User: This site sets two chemical demands at once: leucine, isoleucine and valine side chains offer a greasy surface, while arginines and an aspartate beside them call for charged or polar partners. How does a small helical binder serve both? The target is the Pvc16 N-terminal domain-containing protein from Microscilla.
Target sequence: MIASVLKIIRDDLAEFLNSQFVQDQLKVLVDKLMLLNGKSTIDGTNNQLVITLLDIQQERDVQHSRTSDLAQPYYLNLLLLFSAYEKEEDRQPEGYLRTWEYLNAVIHFFQRYPVFTPQTHNELPEGIEYLKFDLTTEDLRENSFIWTMTGAKHAPSVLYKVRSLPIGDYLTQRVSRIVNGVSVL
Starting binder, the first template: GITKKQLAELFVEAAAKYIDRAEREGRPFNGKDFDALSDDILEIAKKYFPEEGFTKSKSMRLFFEYLNQ

Predicted starting complex, target first:
Amino acid sequence: MIASVLKIIRDDLAEFLNSQFVQDQLKVLVDKLMLLNGKSTIDGTNNQLVITLLDIQQERDVQHSRTSDLAQPYYLNLLLLFSAYEKEEDRQPEGYLRTWEYLNAVIHFFQRYPVFTPQTHNELPEGIEYLKFDLTTEDLRENSFIWTMTGAKHAPSVLYKVRSLPIGDYLTQRVSRIVNGVSVL
Amino acid sequence: GITKKQLAELFVEAAAKYIDRAEREGRPFNGKDFDALSDDILEIAKKYFPEEGFTKSKSMRLFFEYLNQ
Repeated sequence: MIASVLKIIRDDLAEFLNSQFVQDQLKVLVDKLMLLNGKSTIDGTNNQLVITLLDIQQERDVQHSRTSDLAQPYYLNLLLLFSAYEKEEDRQPEGYLRTWEYLNAVIHFFQRYPVFTPQTHNELPEGIEYLKFDLTTEDLRENSFIWTMTGAKHAPSVLYKVRSLPIGDYLTQRVSRIVNGVSVL
Repeated sequence: GITKKQLAELFVEAAAKYIDRAEREGRPFNGKDFDALSDDILEIAKKYFPEEGFTKSKSMRLFFEYLNQ
């Protein structure tokens, strides 16, 4: 299940990013950032966007759990680190800024597609009703702990919380907002 | 012909019917409702844009794109 979810995110994001950065030969990977032998998994031969699963927790805000006669749904909370690396061979002065362009595209992608469902991604494992992607902002202390967990040096990155949640509440709220002409301000 | 925005509005109208039905039946909107909705959304997309090559994934992405604007 977890590996399948990570592969689905990688493949979908890779398709988007390579359509945006056609000549960059950007590699999108799911990997840890440091091997047990202390060697970095980032070898500098390509521009890379790396997806690293930092933590898995049970989702706390789910109210249902009505055990029916059906398969049990998976309500999980995944913490994903998206980190970007420039090609170090023939390094260019704007390479650092380019890594932030990759990350901005990641943010844009999930702003546009904040929800994956079996209807949008038929390869999602059984028991997932939908995945919600939320950009997470952490303070400097929490960011320090995150990078310590990886064993790697700090790199340009964004952090996403990916929640497996019941679809009904999300859809009802969003549709009602549109139908009723939600007033803001 | 209709615009893609008008198409998305038809998707939202279809969703509202399923949500209203679940409410009248005293139950939450669930995955079976969503599966049925996704089929209806695809059929609406095919009706108004038959040569666009809509798939379930493509029509649902358009729906969610509109919901999140």

Model: Every structure and every verdict on binding here comes from computation, not from experiment. In the starting model, the binder's Val12 and Ile19 on helix 1 cover target Ile178, Leu171, Thr172 and Val175. Phe29, in a loop, and Phe34, on helix 2, reach target Leu171 and its neighbours. Helix 3 supplies Phe63 and Phe64 for greasy contacts, Arg61 and Glu65 for salt bridges to target Asp12 and Arg112, and Ser57 and Asn68 for hydrogen bonds. A mutant replaces the template only if it is a better predicted binder.

User: Take helix 3 first. What happens with Met60 to Trp and Phe63 to Tyr together?

Model: The double mutant is a poorer predicted binder. In the template, Met60 makes only marginal contact with target Gln119 and Thr120, while Phe63 rests on target Leu171. The model no longer places the mutant with confidence, so its new contacts can't be read. Trp's bulk and Tyr's added hydroxyl are both possible causes, and this pair can't separate them.

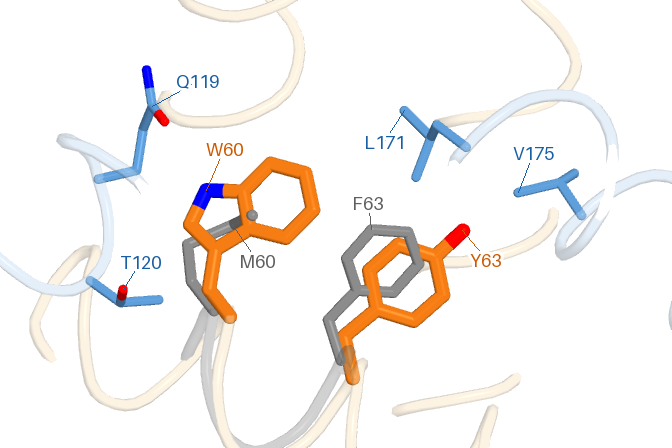
Met60 to Trp and Phe63 to Tyr, laid onto the earlier design's pose near target Gln119, Thr120, Leu171 and Val175; old side chains are gray, new ones orange and target residues blue. Each close-up shows one of several predicted models, with close polar atoms joined by dashes; some don't hold up in repeat predictions, and the text doesn't count them.

User: Near the end of the same helix, what does Asn68 to Trp do?

Model: It gives a poorer predicted binder. Asn68 touches target Pro114 and hydrogen-bonds to target Tyr170; with Trp68 the pose becomes unreliable. A likely reason is size: Trp is far larger than Asn and lacks its amide.

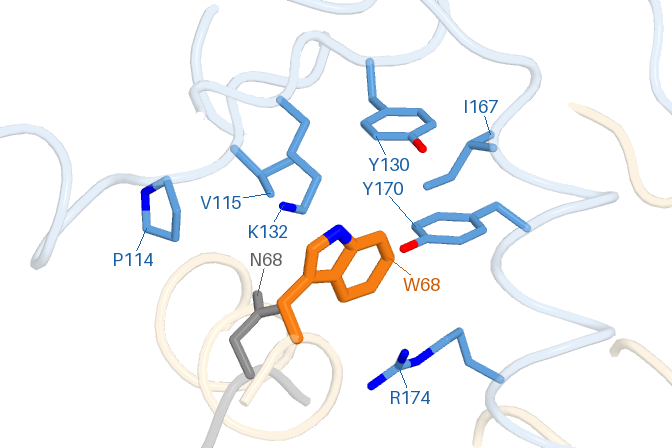
Asn68 to Trp, with target Pro114, Tyr170 and Arg174 among the residues drawn.

User: And Phe63 to Tyr again, this time with Asn30 to Ala in the loop before helix 2?

Model: This mutant, too, is a poorer predicted binder. Asn30 has no lasting contact with the target in the template, whereas Phe63 sits against target Leu171. Confidence in the pose is lost again. Phe63 to Tyr is common to both failed pairs, which casts suspicion on the hydroxyl beside a greasy leucine, but it is never tested alone.

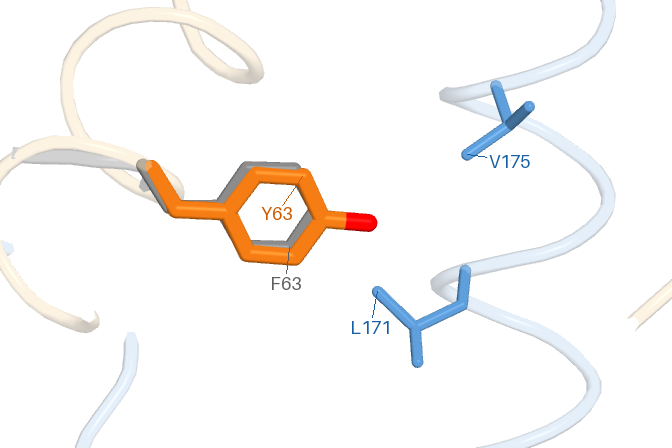
Phe63 to Tyr beside target Leu171 and Val175.

User: What if the neighbouring aromatic becomes polar, Phe64 to Gln?

Model: Little changes: the mutant is about as good a predicted binder as the template, which stays. Phe64 packs against target Val115, Thr117, Thr120 and Tyr170. Gln64 instead touches target Tyr113, Pro114 and Val115, and its side chain hydrogen-bonds to the backbone of Val115. Binder Glu65 also gains a hydrogen bond to target Tyr113, while Asp35 loses its bond to target Gln119 and Tyr66 leaves target Ile178. The new polar contacts may offset the lost greasy ones.

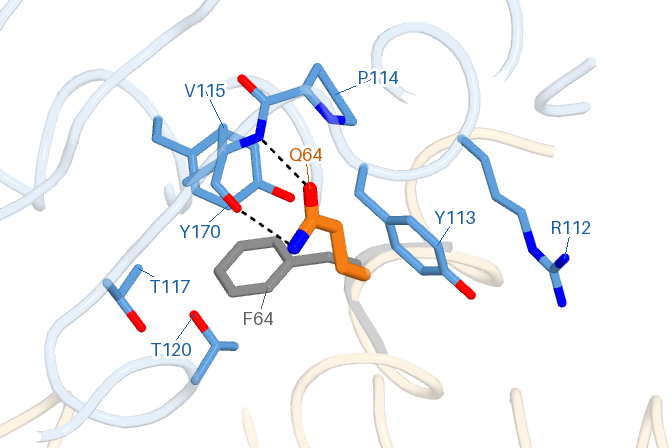
Phe64 to Gln near target Tyr113, Pro114, Val115, Thr117, Thr120 and Tyr170.

User: Next door, does Glu65 to Leu cost anything?

Model: Not noticeably; it is an equal predicted binder, and the template holds. Glu65 forms a salt bridge with target Arg112. Leu65 can't, yet it still packs against that arginine. Elsewhere, the backbone of binder Leu67 gains a hydrogen bond to target Arg174, and Tyr66 loses target Ile178. Perhaps contact with the arginine's carbon chain makes up for the missing charge pair.

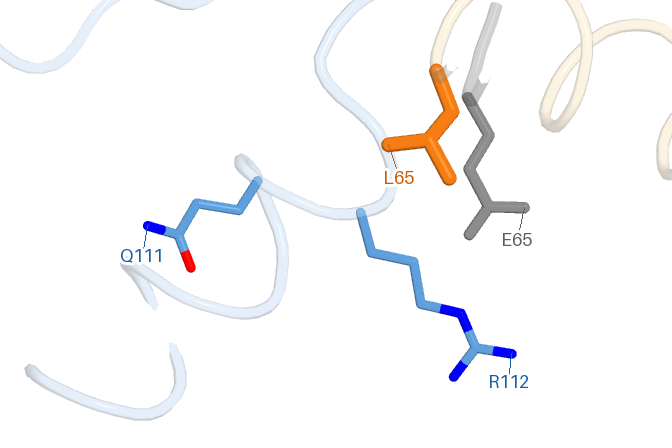
Glu65 to Leu beside target Gln111 and Arg112.

User: Now helix 1: Ala15 to Gly with Ile19 to Glu?

Model: That pair is a poorer predicted binder. Ala15 only grazes target Val175, but Ile19 lies on target Leu171, Thr172 and Val175. No trustworthy pose remains. A negative charge is a poor match for that greasy patch, though glycine, which tends to loosen helices, may share the blame.

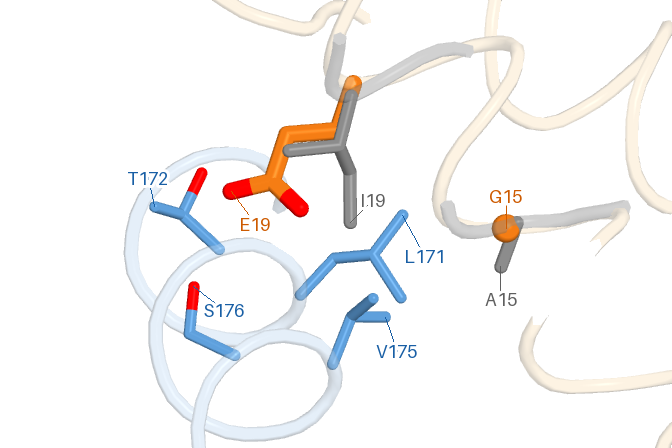
Ile19 to Glu and Ala15 to Gly near target Leu171, Thr172, Val175 and Ser176.

User: Back on helix 3, can Phe64 to Lys work?

Model: By prediction, no: it is a poorer binder. The template's Phe64 contacts target Val115, Thr117, Thr120 and Tyr170, and the Lys64 model is too uncertain to show what replaces them. Lysine's charge probably sits badly in this mostly uncharged pocket, where neutral glutamine is tolerated.

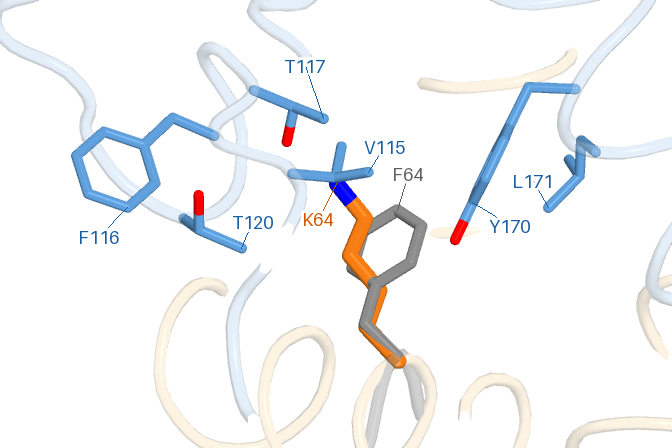
Phe64 to Lys, laid onto the earlier design's pose near target Val115, Thr117, Thr120, Tyr170 and Leu171.

User: On helix 2, how does Leu37 to Tyr fare?

Model: It comes out level with the template as a predicted binder, so nothing is carried forward. Leu37 has only a slight contact with target Leu171, and Tyr37 has no lasting one. Around it, binder Asn30 packs on target Asp69, the backbone of Lys32 hydrogen-bonds to Asp69, and Met60 reaches target Thr120, while Phe29 drops target Gly168. With so little contact to lose, a small effect is plausible.

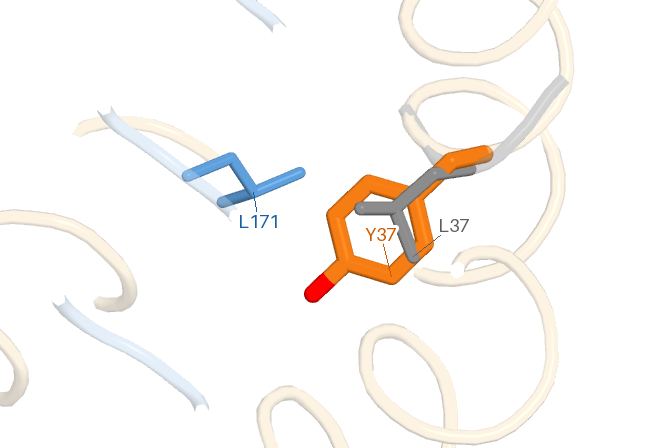
Leu37 to Tyr near target Leu171.

User: What about a gentler change at the end of helix 3, Asn68 to Gln?

Model: This mutant is neither better nor poorer as a predicted binder. Gln68 keeps both of Asn68's contacts, the packing on target Pro114 and the hydrogen bond to target Tyr170. Binder Lys5 also gains contact with target Leu185. The shared amide probably explains the similarity.

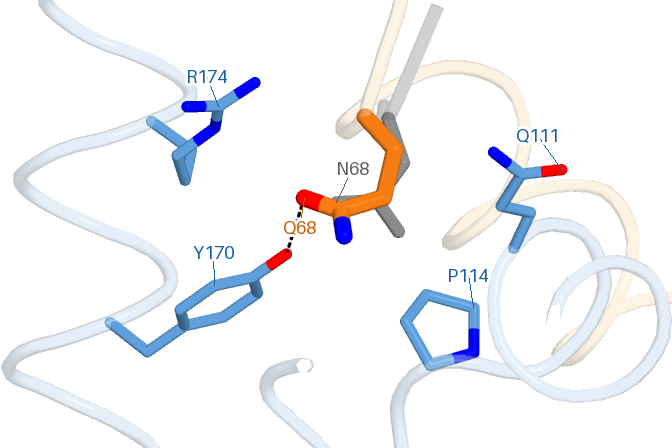
Asn68 to Gln near target Gln111, Pro114, Tyr170 and Arg174.

User: And Ala15 to Lys, alone on helix 1?

Model: A poorer predicted binder results. Ala15 makes only light contact with target Val175, but the pose can't be trusted once Lys15 is there. A long, charged side chain may simply not fit where a small one sits.

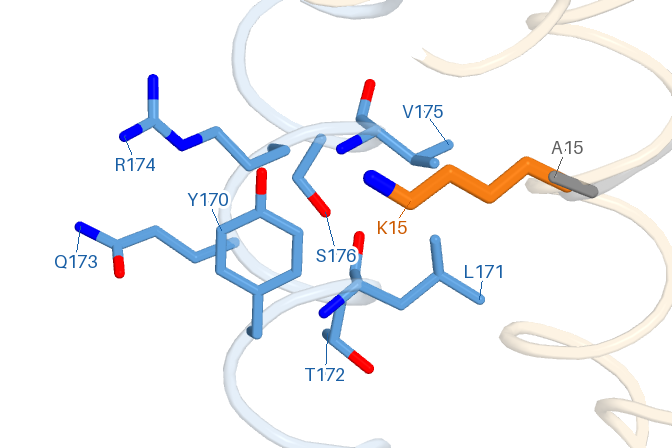
Ala15 to Lys, laid onto the earlier design's pose near target Leu171, Thr172, Arg174 and Val175.

User: Does Ile19 to Gly, with no partner mutation, do any better than the pair with Glu?

Model: It remains a poorer predicted binder than the template. Ile19's packing on target Leu171, Thr172 and Val175 has no counterpart in glycine, which has no side chain, and the predicted pose is again unreliable. Losing the greasy contact seems enough to do harm, even without adding charge.

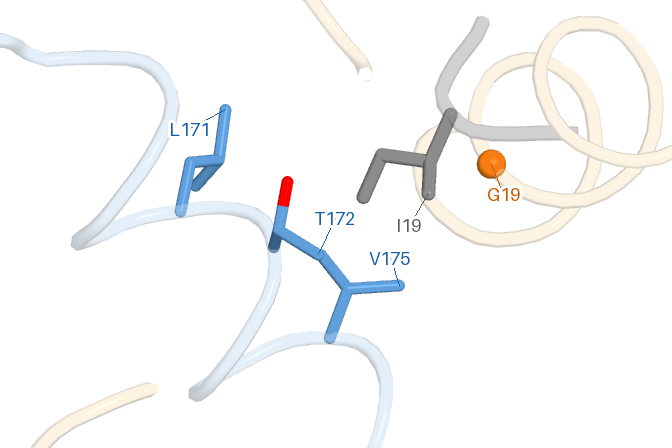
Ile19 to Gly near target Leu171, Thr172 and Val175.

User: At the start of helix 3, what does Ser57 to Lys bring?

Model: This mutant is a better predicted binder and becomes the template. Ser57 packs on target Thr120 and hydrogen-bonds to its backbone. Lys57 still packs on Thr120, adds target His121, and forms a salt bridge with target Asp12. Asn30 gains target Asp69, while Lys56 leaves target Gln119 and Asn68 leaves target Pro114. Pairing a positive charge with the aspartate likely helps.

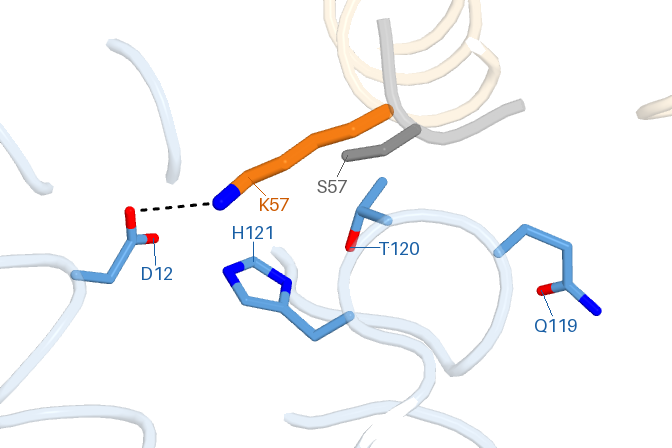
Ser57 to Lys near target Asp12, Gln119, Thr120 and His121.

User: With Lys57 in place, what do Phe34 to Leu and Asp40 to Ser do on helix 2?

Model: Together they make a better predicted binder, and both carry forward. Phe34 packs on target Thr117, Gln119, Ile167 and Leu171; Leu34 keeps all but Leu171. Residue 40 has no lasting target contact before or after. Binder Lys56 and Asn68 regain target Gln119 and Pro114. The contacts don't show which mutation helps, or why.

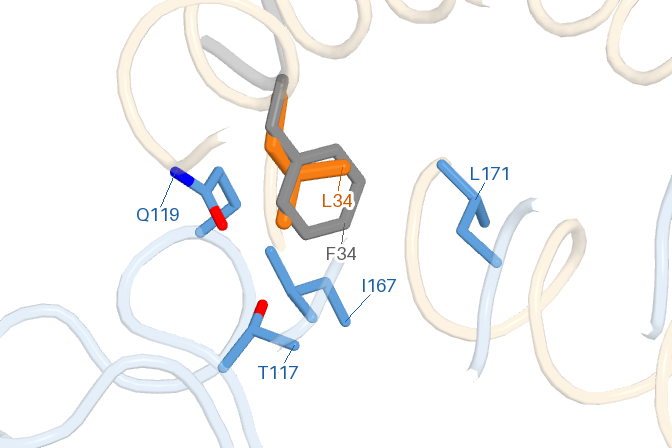
Phe34 to Leu near target Thr117, Gln119, Ile167 and Leu171.

User: Now Phe29 to Ala with Leu34 to Gln?

Model: The result is a far poorer predicted binder. Phe29 covers target Gly168 and Leu171, and Leu34 covers Thr117, Gln119 and Ile167; no dependable pose survives their replacement. Both mutations remove greasy surface, the probable cause, but their shares can't be divided.

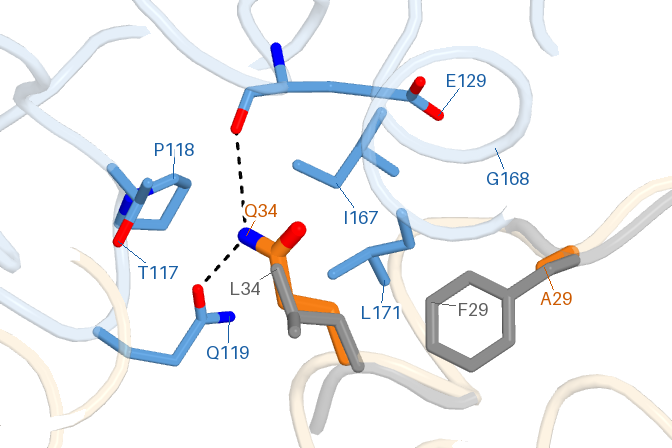
Leu34 to Gln and Phe29 to Ala near target Thr117, Gln119, Ile167, Gly168 and Leu171.

User: Does Lys32 to Ile, also on helix 2, matter?

Model: Hardly: the mutant matches the template as a predicted binder, and Lys32 stays. Its backbone hydrogen bond to target Asp69 disappears, Ile32 has no lasting contact, and binder Asp35 loses its bond to target Gln119. These polar contacts at the edge may contribute little.

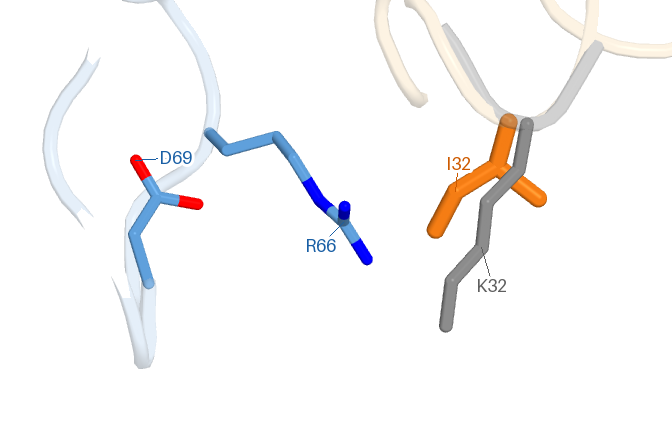
Lys32 to Ile near target Arg66 and Asp69.

User: Position 65 accepted leucine earlier. What about Glu65 to Tyr on the current template?

Model: Here the mutant is a better predicted binder, and Tyr65 is kept. Glu65's salt bridge with target Arg112 gives way to packing on that same arginine, and binder Tyr66 loses target Ile178. An aromatic ring can stack well on arginine, which may be why Tyr gains where Leu only holds even, though the two were tried on different templates.

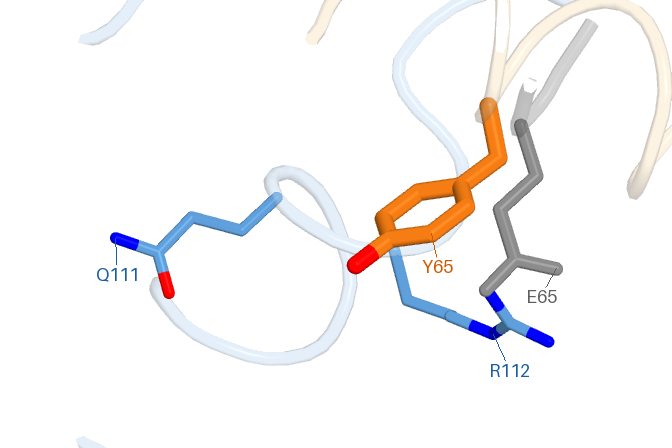
Glu65 to Tyr beside target Gln111 and Arg112.

User: Which design ends up best?

Model: The last template does, carrying Lys57, Leu34, Ser40 and Tyr65. It is a far better predicted binder than the starting design, with a confident modelled interface.
Final binder: GITKKQLAELFVEAAAKYIDRAEREGRPFNGKDLDALSDSILEIAKKYFPEEGFTKKKSMRLFFYYLNQ

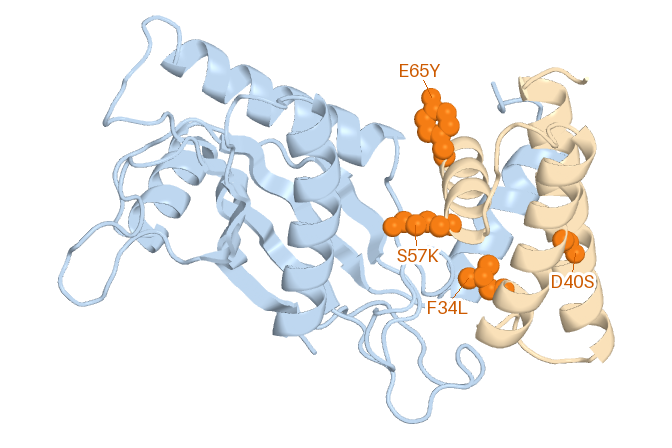
The whole final complex, target pale blue and binder pale orange, with side chains that differ from the start as orange spheres.

User: So what does this target want from a binder?

Model: The predictions favor a greasy core with selective polar contacts around it. On helix 1, keep Ile19 against target Leu171 and Val175, and keep residue 15 small: Lys fails there, and Gly was tried only alongside a harmful change. Phe29 and a greasy residue 34 appear to belong together over Gly168, Leu171 and Ile167; Leu34 serves well, though its gain arrived with Ser40.

On helix 3, Phe63 is best left on Leu171, with the caution that Tyr was tested only in pairs. Position 64 takes Phe or neutral Gln, but not Lys. Position 68 wants a modest amide, Asn or Gln, for Pro114 and Tyr170, not bulky Trp. Position 65 favors an aromatic on Arg112.

Positive charge suits the area near Asp12. Arg61 holds that salt bridge in the final model, where Lys57 only packs on Thr120, so Lys57's own charge pairing is less certain. Avoid placing charge on the greasy patches or trimming the side chains that cover them. Positions 32 and 37 seem to matter little.